A binder for this site on the lasso peptide biosynthesis B2 protein from Sphingomonadales faces a mixed chemical problem. The surface combines nonpolar side chains, backbone groups available for hydrogen bonding and many basic residues, and a single small protein has to accommodate all three. All structures and outcomes here are computed predictions, and none has been tested by experiment.

Target sequence: MHVSRITILQYILMVPLTEIGIRVWGLKMTWRMLNAIALPASRQLEAAETEVKSHLSGLKRARRIMPIKGKCLARSLVFWWQLERRGLHATLNIGVRKKKMFRAHAWLEYEGLVLNADQQVREKYKSIAEFHQPKDMT

Starting minibinder, 86 residues: MEDEELLENVLNYLLKKNKLSKSDKKKLKKIVYRALGFPSDPKAVRALKKIIKKNPKKLSKDIIEVLKQIVAFLEFLLGDDDEDED

Folding the sequences together gives this model.
Amino acid sequence: MHVSRITILQYILMVPLTEIGIRVWGLKMTWRMLNAIALPASRQLEAAETEVKSHLSGLKRARRIMPIKGKCLARSLVFWWQLERRGLHATLNIGVRKKKMFRAHAWLEYEGLVLNADQQVREKYKSIAEFHQPKDMT
Amino acid sequence: MEDEELLENVLNYLLKKNKLSKSDKKKLKKIVYRALGFPSDPKAVRALKKIIKKNPKKLSKDIIEVLKQIVAFLEFLLGDDDEDED
């Protein structure tokens, strides 16, 4: 299954816009705005894991060709937004670690799978926040 | 999740990673919670950086190091932090 060229264009356009939004309004407000415009996809996509992997592939392609690359937080947020629009409810994680240097990182998980990072990210980073659908029930 | 909750989670993590005296923990918490009172994250970052650079209260090296780490986290939230590991 291949993601559409329109979806790739959406990644290319939305990542820089999301980066700007985070700088202007901060993470929380930007997430709220994206969530507000995430139209319920409605469809029950039973082959959800396959579709999630197709979107990950599309994100990697878009990243390769986009002229303005966002930071990992903005890329993860747009990836979350694209999945959410399709009824695929992933969790956005923010993690930190302190070895020689302090670092922070963001990644998505879908039903136990780490999507846009190495599976070892859970071993390297302590998750300090999880973002998912704002309503009680998904 | 609230931005204040995020900062508090990072602060708790850093307090566990850096063994500070009770006095130093109290001073650090006071500075951090004052910074949360600014109307925006960029102003909080600027205030903390000024404390780190000028050190007007002659804070210990241990406190200054933790403040630098908090600034790094706030800059990550603003999208200023940079070194992706891709």

The starting binder meets the target with its first and fourth helices, its N-terminus and an acidic C-terminal tail. Each design changes the best binder so far, called the reference, and is compared with it. All changes are in the binder.

Design 1, p.Phe76Leu + p.Glu83Gln, is predicted to bind much more weakly than the reference. In the starting binder, Phe76 of the fourth helix lies against target Leu73, Ala104, His105 and Ala106, and Glu83 in the tail forms a salt bridge with target Arg103. The variant cannot be placed reliably. Either the smaller side chain or the lost charge could be responsible, and neither change is kept.

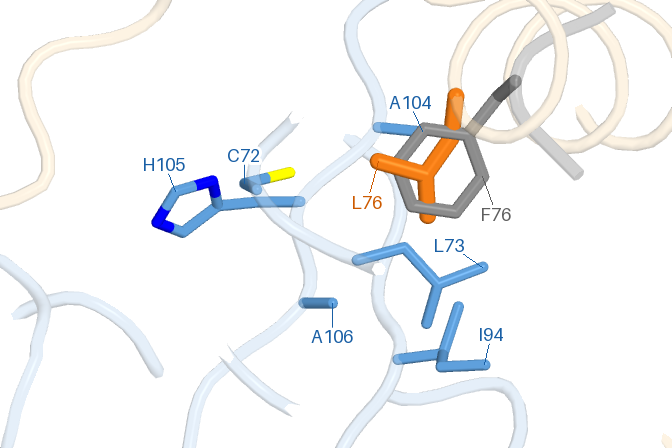
Close-up of p.Phe76Leu near target Leu73, Ala104, His105 and Ala106, with the old side chain gray, the new one orange and target residues blue. The close-ups each come from a single predicted structure, whose polar contacts are dashed; the text counts only contacts that most of the models share.

In design 2, the p.Phe73Val form is predicted to grip the target less tightly and is set aside. Phe73, in the fourth helix, spans target Ile94, Val96, Phe102, Ala104 and Ile128, whereas valine reaches only Phe102. Salt bridges from the tail also disappear. This nonpolar patch appears to need a large side chain.

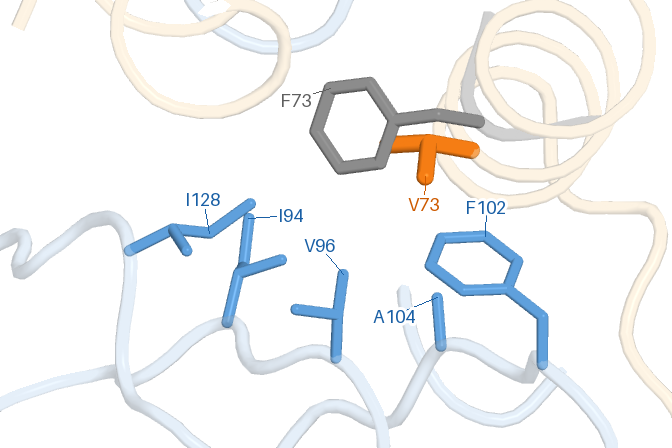
Close-up of p.Phe73Val with target Ile94, Val96, Phe102, Ala104 and Ile128.

After p.Asp81Gln, design 3 is expected to bind more tightly and becomes the reference. In the tail, Asp81 only grazes target Lys71, and glutamine adds faint contact with target Arg103 and Ala104. Its longer, neutral side chain may suit the neighboring strand, although such light contacts explain little.

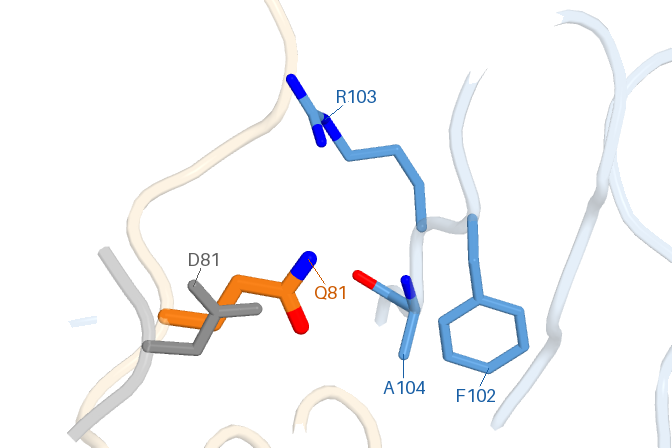
Close-up of p.Asp81Gln with target Phe102, Arg103 and Ala104.

Design 4, p.Glu2Lys + p.Tyr13Arg, is a computed improvement and is adopted. The binder shifts on the target. Near the N-terminus, Glu2 had brushed target Lys28, whereas Lys2 hydrogen-bonds to the backbone of target Arg23 and touches Trp25 and Gly26. Binder Asp3 also gains a bond to the backbone of target Leu27. In the first helix, Tyr13 had contacted target Val96, Arg97, Lys126 and the Lys98 backbone, while Arg13 lies on Ile128 and pairs with Glu130. The new polar contacts plausibly outweigh the losses, but the credit cannot be divided.

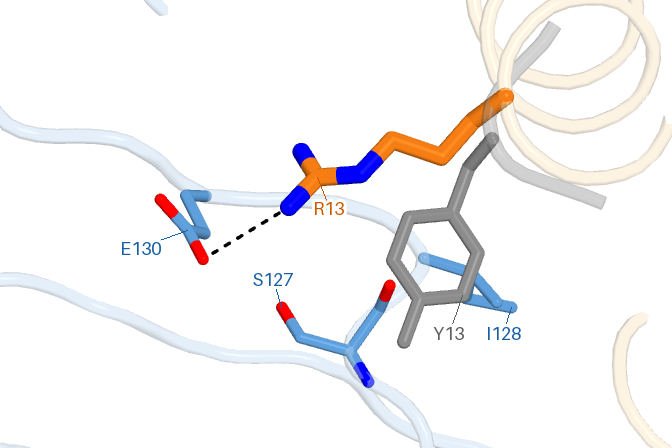
Close-up of p.Tyr13Arg with target Ser127, Ile128 and Glu130, the old binder superimposed on the new pose.

The predicted affinity of design 5, p.Leu6Glu, falls sharply, so leucine stays. Leu6, in the first helix, rests against target Phe131, and with glutamate no dependable binding mode emerges. A carboxylate is probably a poor substitute for hydrocarbon beside this aromatic ring.

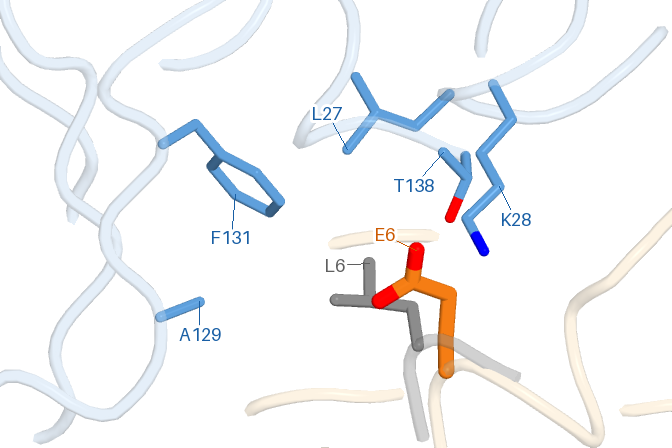
Close-up of p.Leu6Glu with target Leu27, Lys28, Ala129 and Phe131.

Design 6, p.Lys17Asn, outperforms the reference in the prediction and replaces it. Both residues at this first-helix position touch target Lys126 and hydrogen-bond to the backbone of Ser127. Binder Asp86 gains contact with target Arg63. Since the local contacts are unchanged, the benefit may come from removing a positive charge beside Lys126.

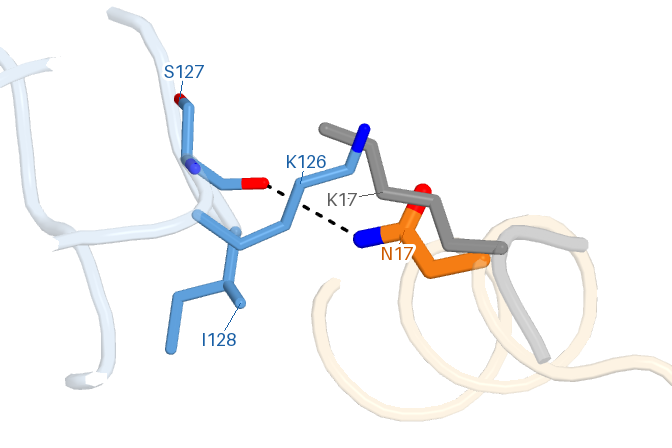
Close-up of p.Lys17Asn with target Lys126, Ser127 and Ile128.

In design 7, the p.Leu7Ile + p.Glu65Asp + p.Phe76Met form has a firmer modelled grip, and all three changes are carried forward. Position 7, in the first helix, makes no lasting target contact, and position 65, in the fourth, touches target Phe102 either way. Met76 keeps target Leu73, Ile94, Ala104 and His105 but gives up Cys72 and Ala106. Binder Leu77 now reaches target Leu27, while Asp86 loses its salt bridge with target Arg63. Flexible methionine may let the helix settle better, though its effect is not isolated.

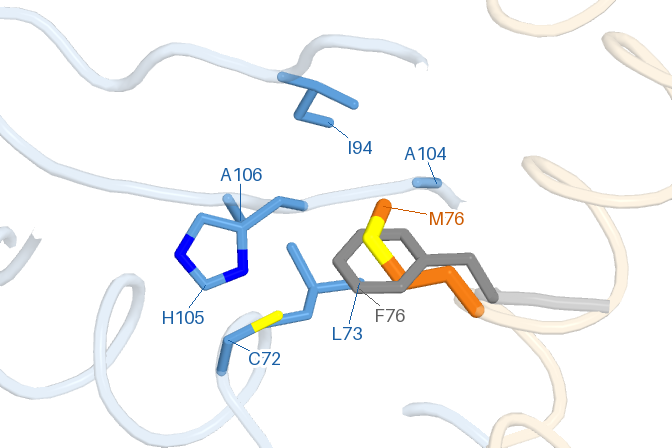
Close-up of p.Phe76Met with target Cys72, Leu73, Ile94, Ala104, His105 and Ala106.

With p.Asp3Asn + p.Glu83Asp, design 8 is expected to bind far more loosely and is dropped. Asp3 hydrogen-bonds to the backbone of target Leu27 and Lys28, whereas Asn3 only skims Gly26 and Leu27. Backbone NH groups generally favor a carboxylate over a neutral amide, which could explain this loss. Asp83 makes more contact than the loosely placed glutamate, touching target Lys71, bonding to the Cys72 backbone and pairing with Arg75.

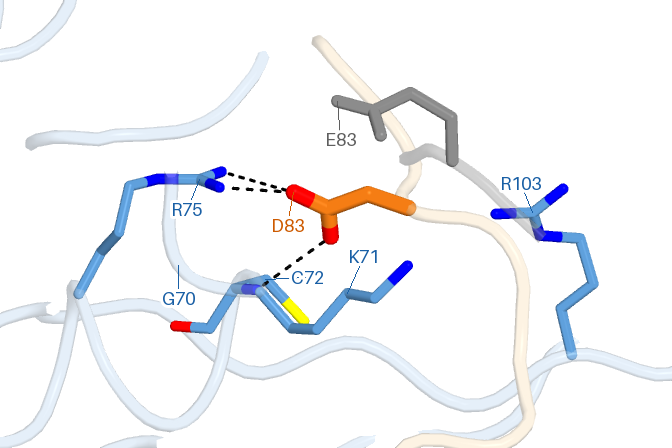
Close-up of p.Glu83Asp with target Lys71, Cys72, Arg75 and Arg103.

Design 9, p.Arg13Lys + p.Lys43Glu + p.Gln81Phe, is a large computed setback and is not kept. Lys13 stays on target Ile128 but lacks arginine's salt bridge with Glu130. By this stage Gln81 hydrogen-bonds to the backbone of target Ala104, which phenylalanine's side chain cannot do, and Phe81 lies against Lys71 and Cys72 instead. Position 43, in the third helix, stays off the interface. Either lost polar contact could contribute.

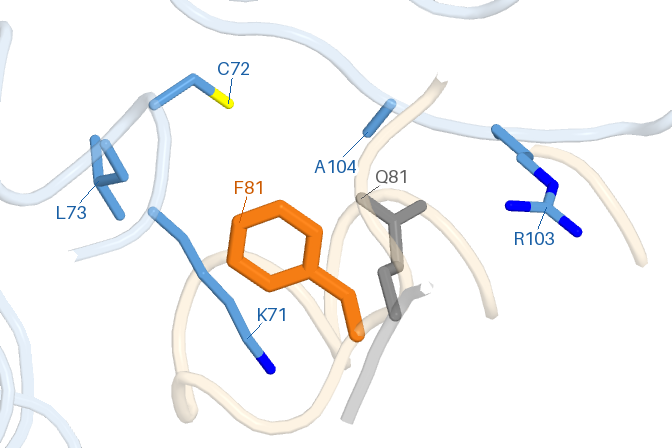
Close-up of p.Gln81Phe with target Lys71, Cys72, Arg103 and Ala104.

Predicted affinity is maintained in design 10, p.Lys30Arg + p.Lys68Glu, and the reference stands. Position 30, in the second helix, has no persistent target contact. Position 68, in the fourth, touches target Phe102 with either charge, suggesting that the aliphatic part of the side chain supplies the contact.

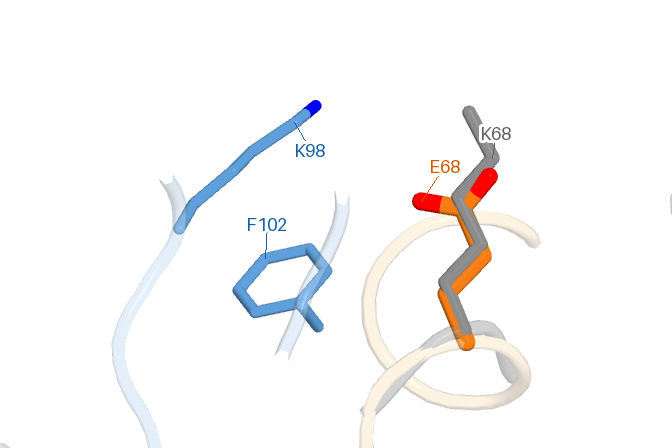
Close-up of p.Lys68Glu with target Lys98 and Phe102.

Design 11, p.Glu83Asp alone, is computed to be about equivalent to the reference and is not adopted. Aspartate again touches target Lys71 and pairs with Arg75, where glutamate had only fleeting contact with Lys71 and Arg103. A salt bridge from a presumably mobile tail may be worth little. The result points to p.Asp3Asn as the likely liability in design 8.

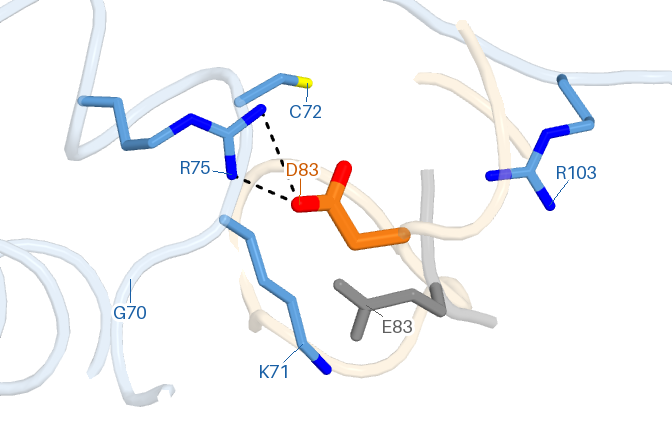
Close-up of p.Glu83Asp with target Lys71, Cys72, Arg75 and Arg103.

In design 12, the p.Asn55Lys form is predicted to hold the target much less tightly and is rejected. Neither residue at this loop position stays in contact with the target, so direct contacts offer no explanation. Elsewhere, Arg13 loses target Glu130, Asn17 loses its bond to target Ser127, and binder Lys49 and Ile52 come against target Phe102. Asparagine may help to shape the binder's fold.

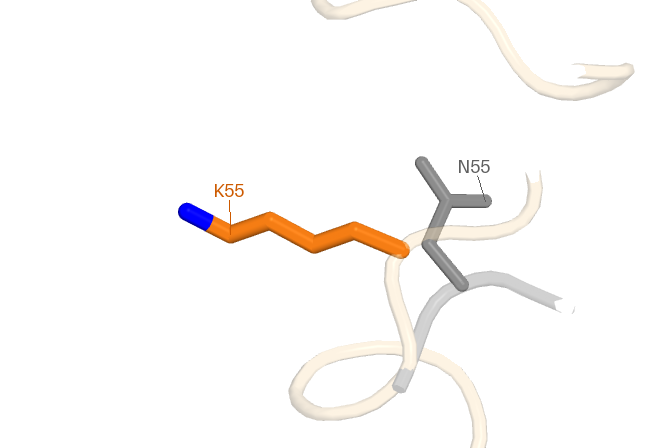
Close-up of p.Asn55Lys, the old binder superimposed on the new pose, with no target residue near enough to draw.

After p.Lys68Glu + p.Glu83Asp, design 13 is expected to bind much as before, leaving the reference in place. Glu68 retains target Phe102, and Asp83 engages target Lys71, Cys72 and Arg75. Binder Lys61 comes near the like-charged target Lys98. The two changes appear tolerated together, without a net benefit.

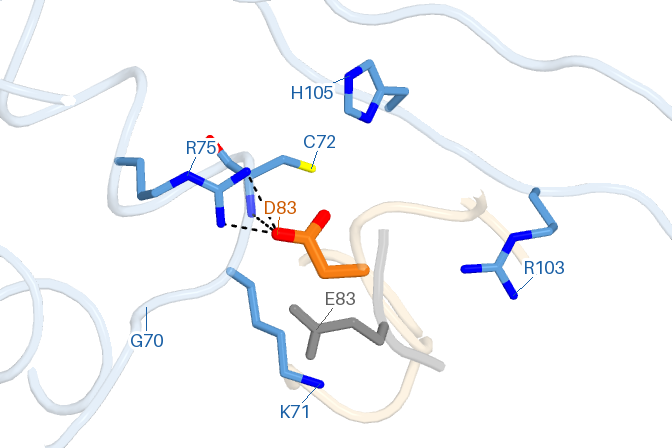
Close-up of p.Glu83Asp with target Lys71, Cys72, Arg75, Arg103 and His105.

Design 14, p.Asp86Asn, makes little computed difference and is not retained. The terminal aspartate has only marginal contact with target Arg63, Arg75 and Asp118, and asparagine has equally little with target Asn116. This side-chain charge seems dispensable.

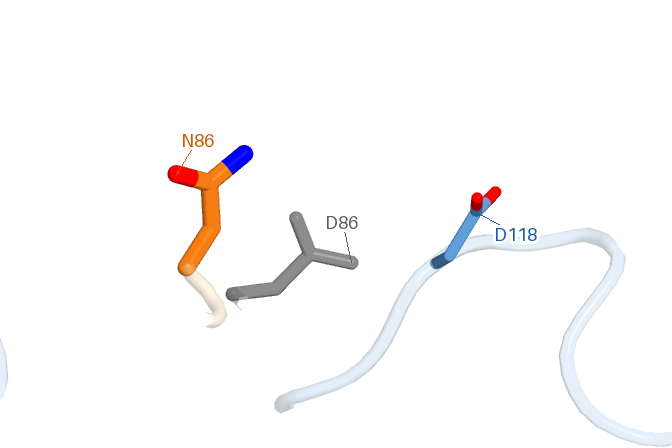
Close-up of p.Asp86Asn with target Asp118.

Predicted affinity drops steeply in design 15, p.Leu6Phe + p.Met76Leu + p.Glu85Asp, which is discarded. Phe6 adds target Ala129 to the Phe131 contact, Leu76 loses target His105, and Asp85 in the tail gives up a faint contact with target Arg97. Binder Lys2 and Asn17 also lose contacts. As in design 1, branched leucine may fit position 76 poorly, but other changes accompany it both times.

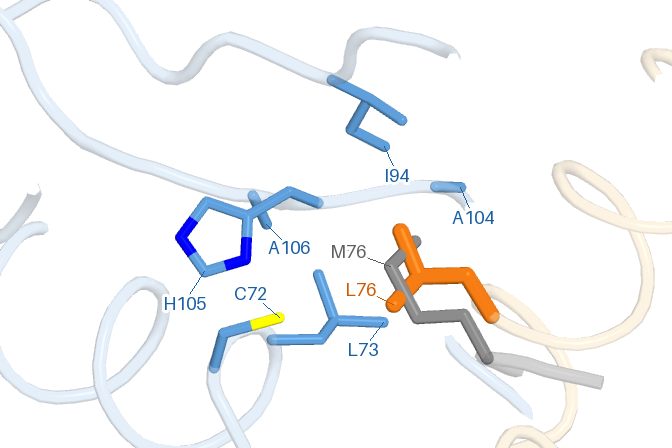
Close-up of p.Met76Leu with target Leu73, Ile94, Ala104 and His105.

Design 16, p.Leu6Phe + p.Lys29Arg, falls below the reference in the prediction and is not kept. Phe6 again covers target Ala129 and Phe131, while position 29, in the second helix, remains off the interface. Binder Arg13 and Leu14 gain backbone bonds to target Lys126, but Lys2 loses its bonds to target Arg23 and Val24. The bulkier ring may displace the N-terminus, although it is never tested alone.

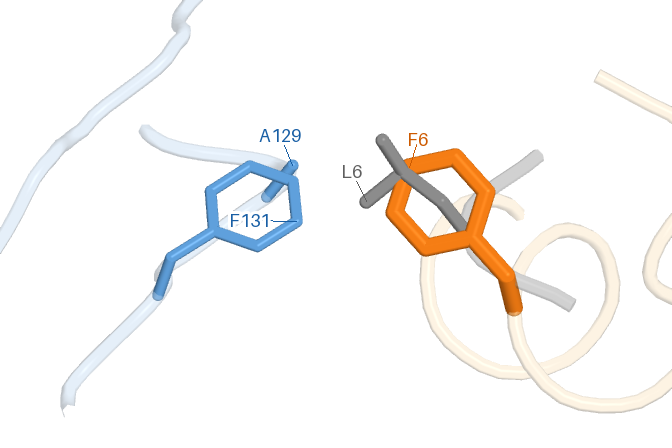
Close-up of p.Leu6Phe with target Ala129 and Phe131, the old binder superimposed on the new pose.

In design 17, the p.Asp3Asn + p.Glu85Asp form has a much weaker modelled grip and is set aside. Asn3 keeps the backbone bond to target Leu27 but loses the one to Lys28, and binder Lys2 and Asn17 lose their bonds to target Val24 and Ser127, respectively. Asp85 gains a salt bridge with target Arg97. Together with design 8, this suggests that new salt bridges in the tail do not make up for losing the carboxylate at position 3.

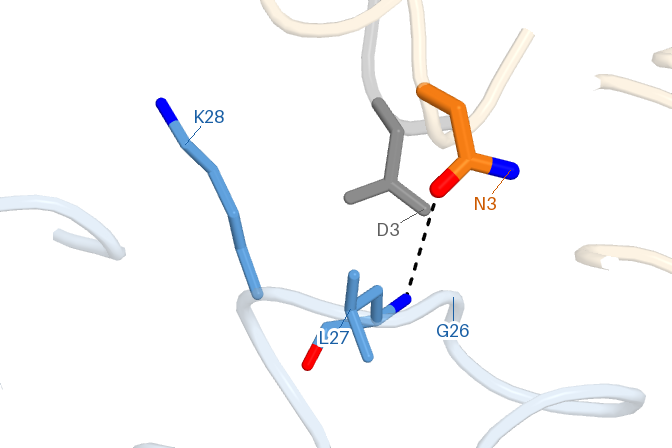
Close-up of p.Asp3Asn with target Gly26, Leu27 and Lys28.

The best binder overall is design 7, which carries p.Glu2Lys + p.Leu7Ile + p.Tyr13Arg + p.Lys17Asn + p.Glu65Asp + p.Phe76Met + p.Asp81Gln. It is predicted to bind far better than the starting binder, with a confidently modelled interface.

Final sequence: MKDEELIENVLNRLLKNNKLSKSDKKKLKKIVYRALGFPSDPKAVRALKKIIKKNPKKLSKDIIDVLKQIVAFLEMLLGDQDEDED

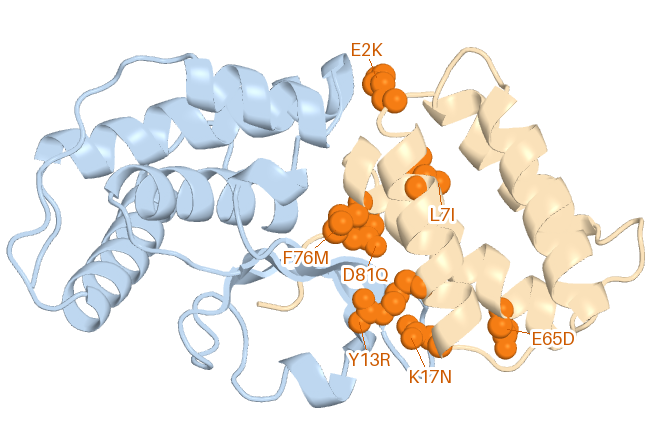
The whole final complex, with the target pale blue, the binder pale orange and side chains that differ from the start as orange spheres.

For this target, the predictions favor a nonpolar center flanked by hydrogen bonds to the target's backbone. The center calls for a large hydrophobic residue at binder position 73, against target Ile94 and Ile128, and accepts methionine or phenylalanine at 76. Leu6 covers target Phe131, and Val10 and Leu14 meet target Ile128. Around this core, the favored binder residues are Lys2 and Asp3 along the target backbone from Arg23 to Lys28, Arg13 opposite target Glu130, neutral Asn17 at target Ser127, and Gln81 at target Ala104.

The predictions argue against valine at binder position 73, glutamate at 6 and lysine in place of the noncontacting Asn55. Asparagine at 3, phenylalanine at 6 and leucine at 76 are also suspect, though each is seen only in combination. Reversing the charge at 68, shortening the acid at 83 and neutralizing the side chain at 86 bring no computed gain.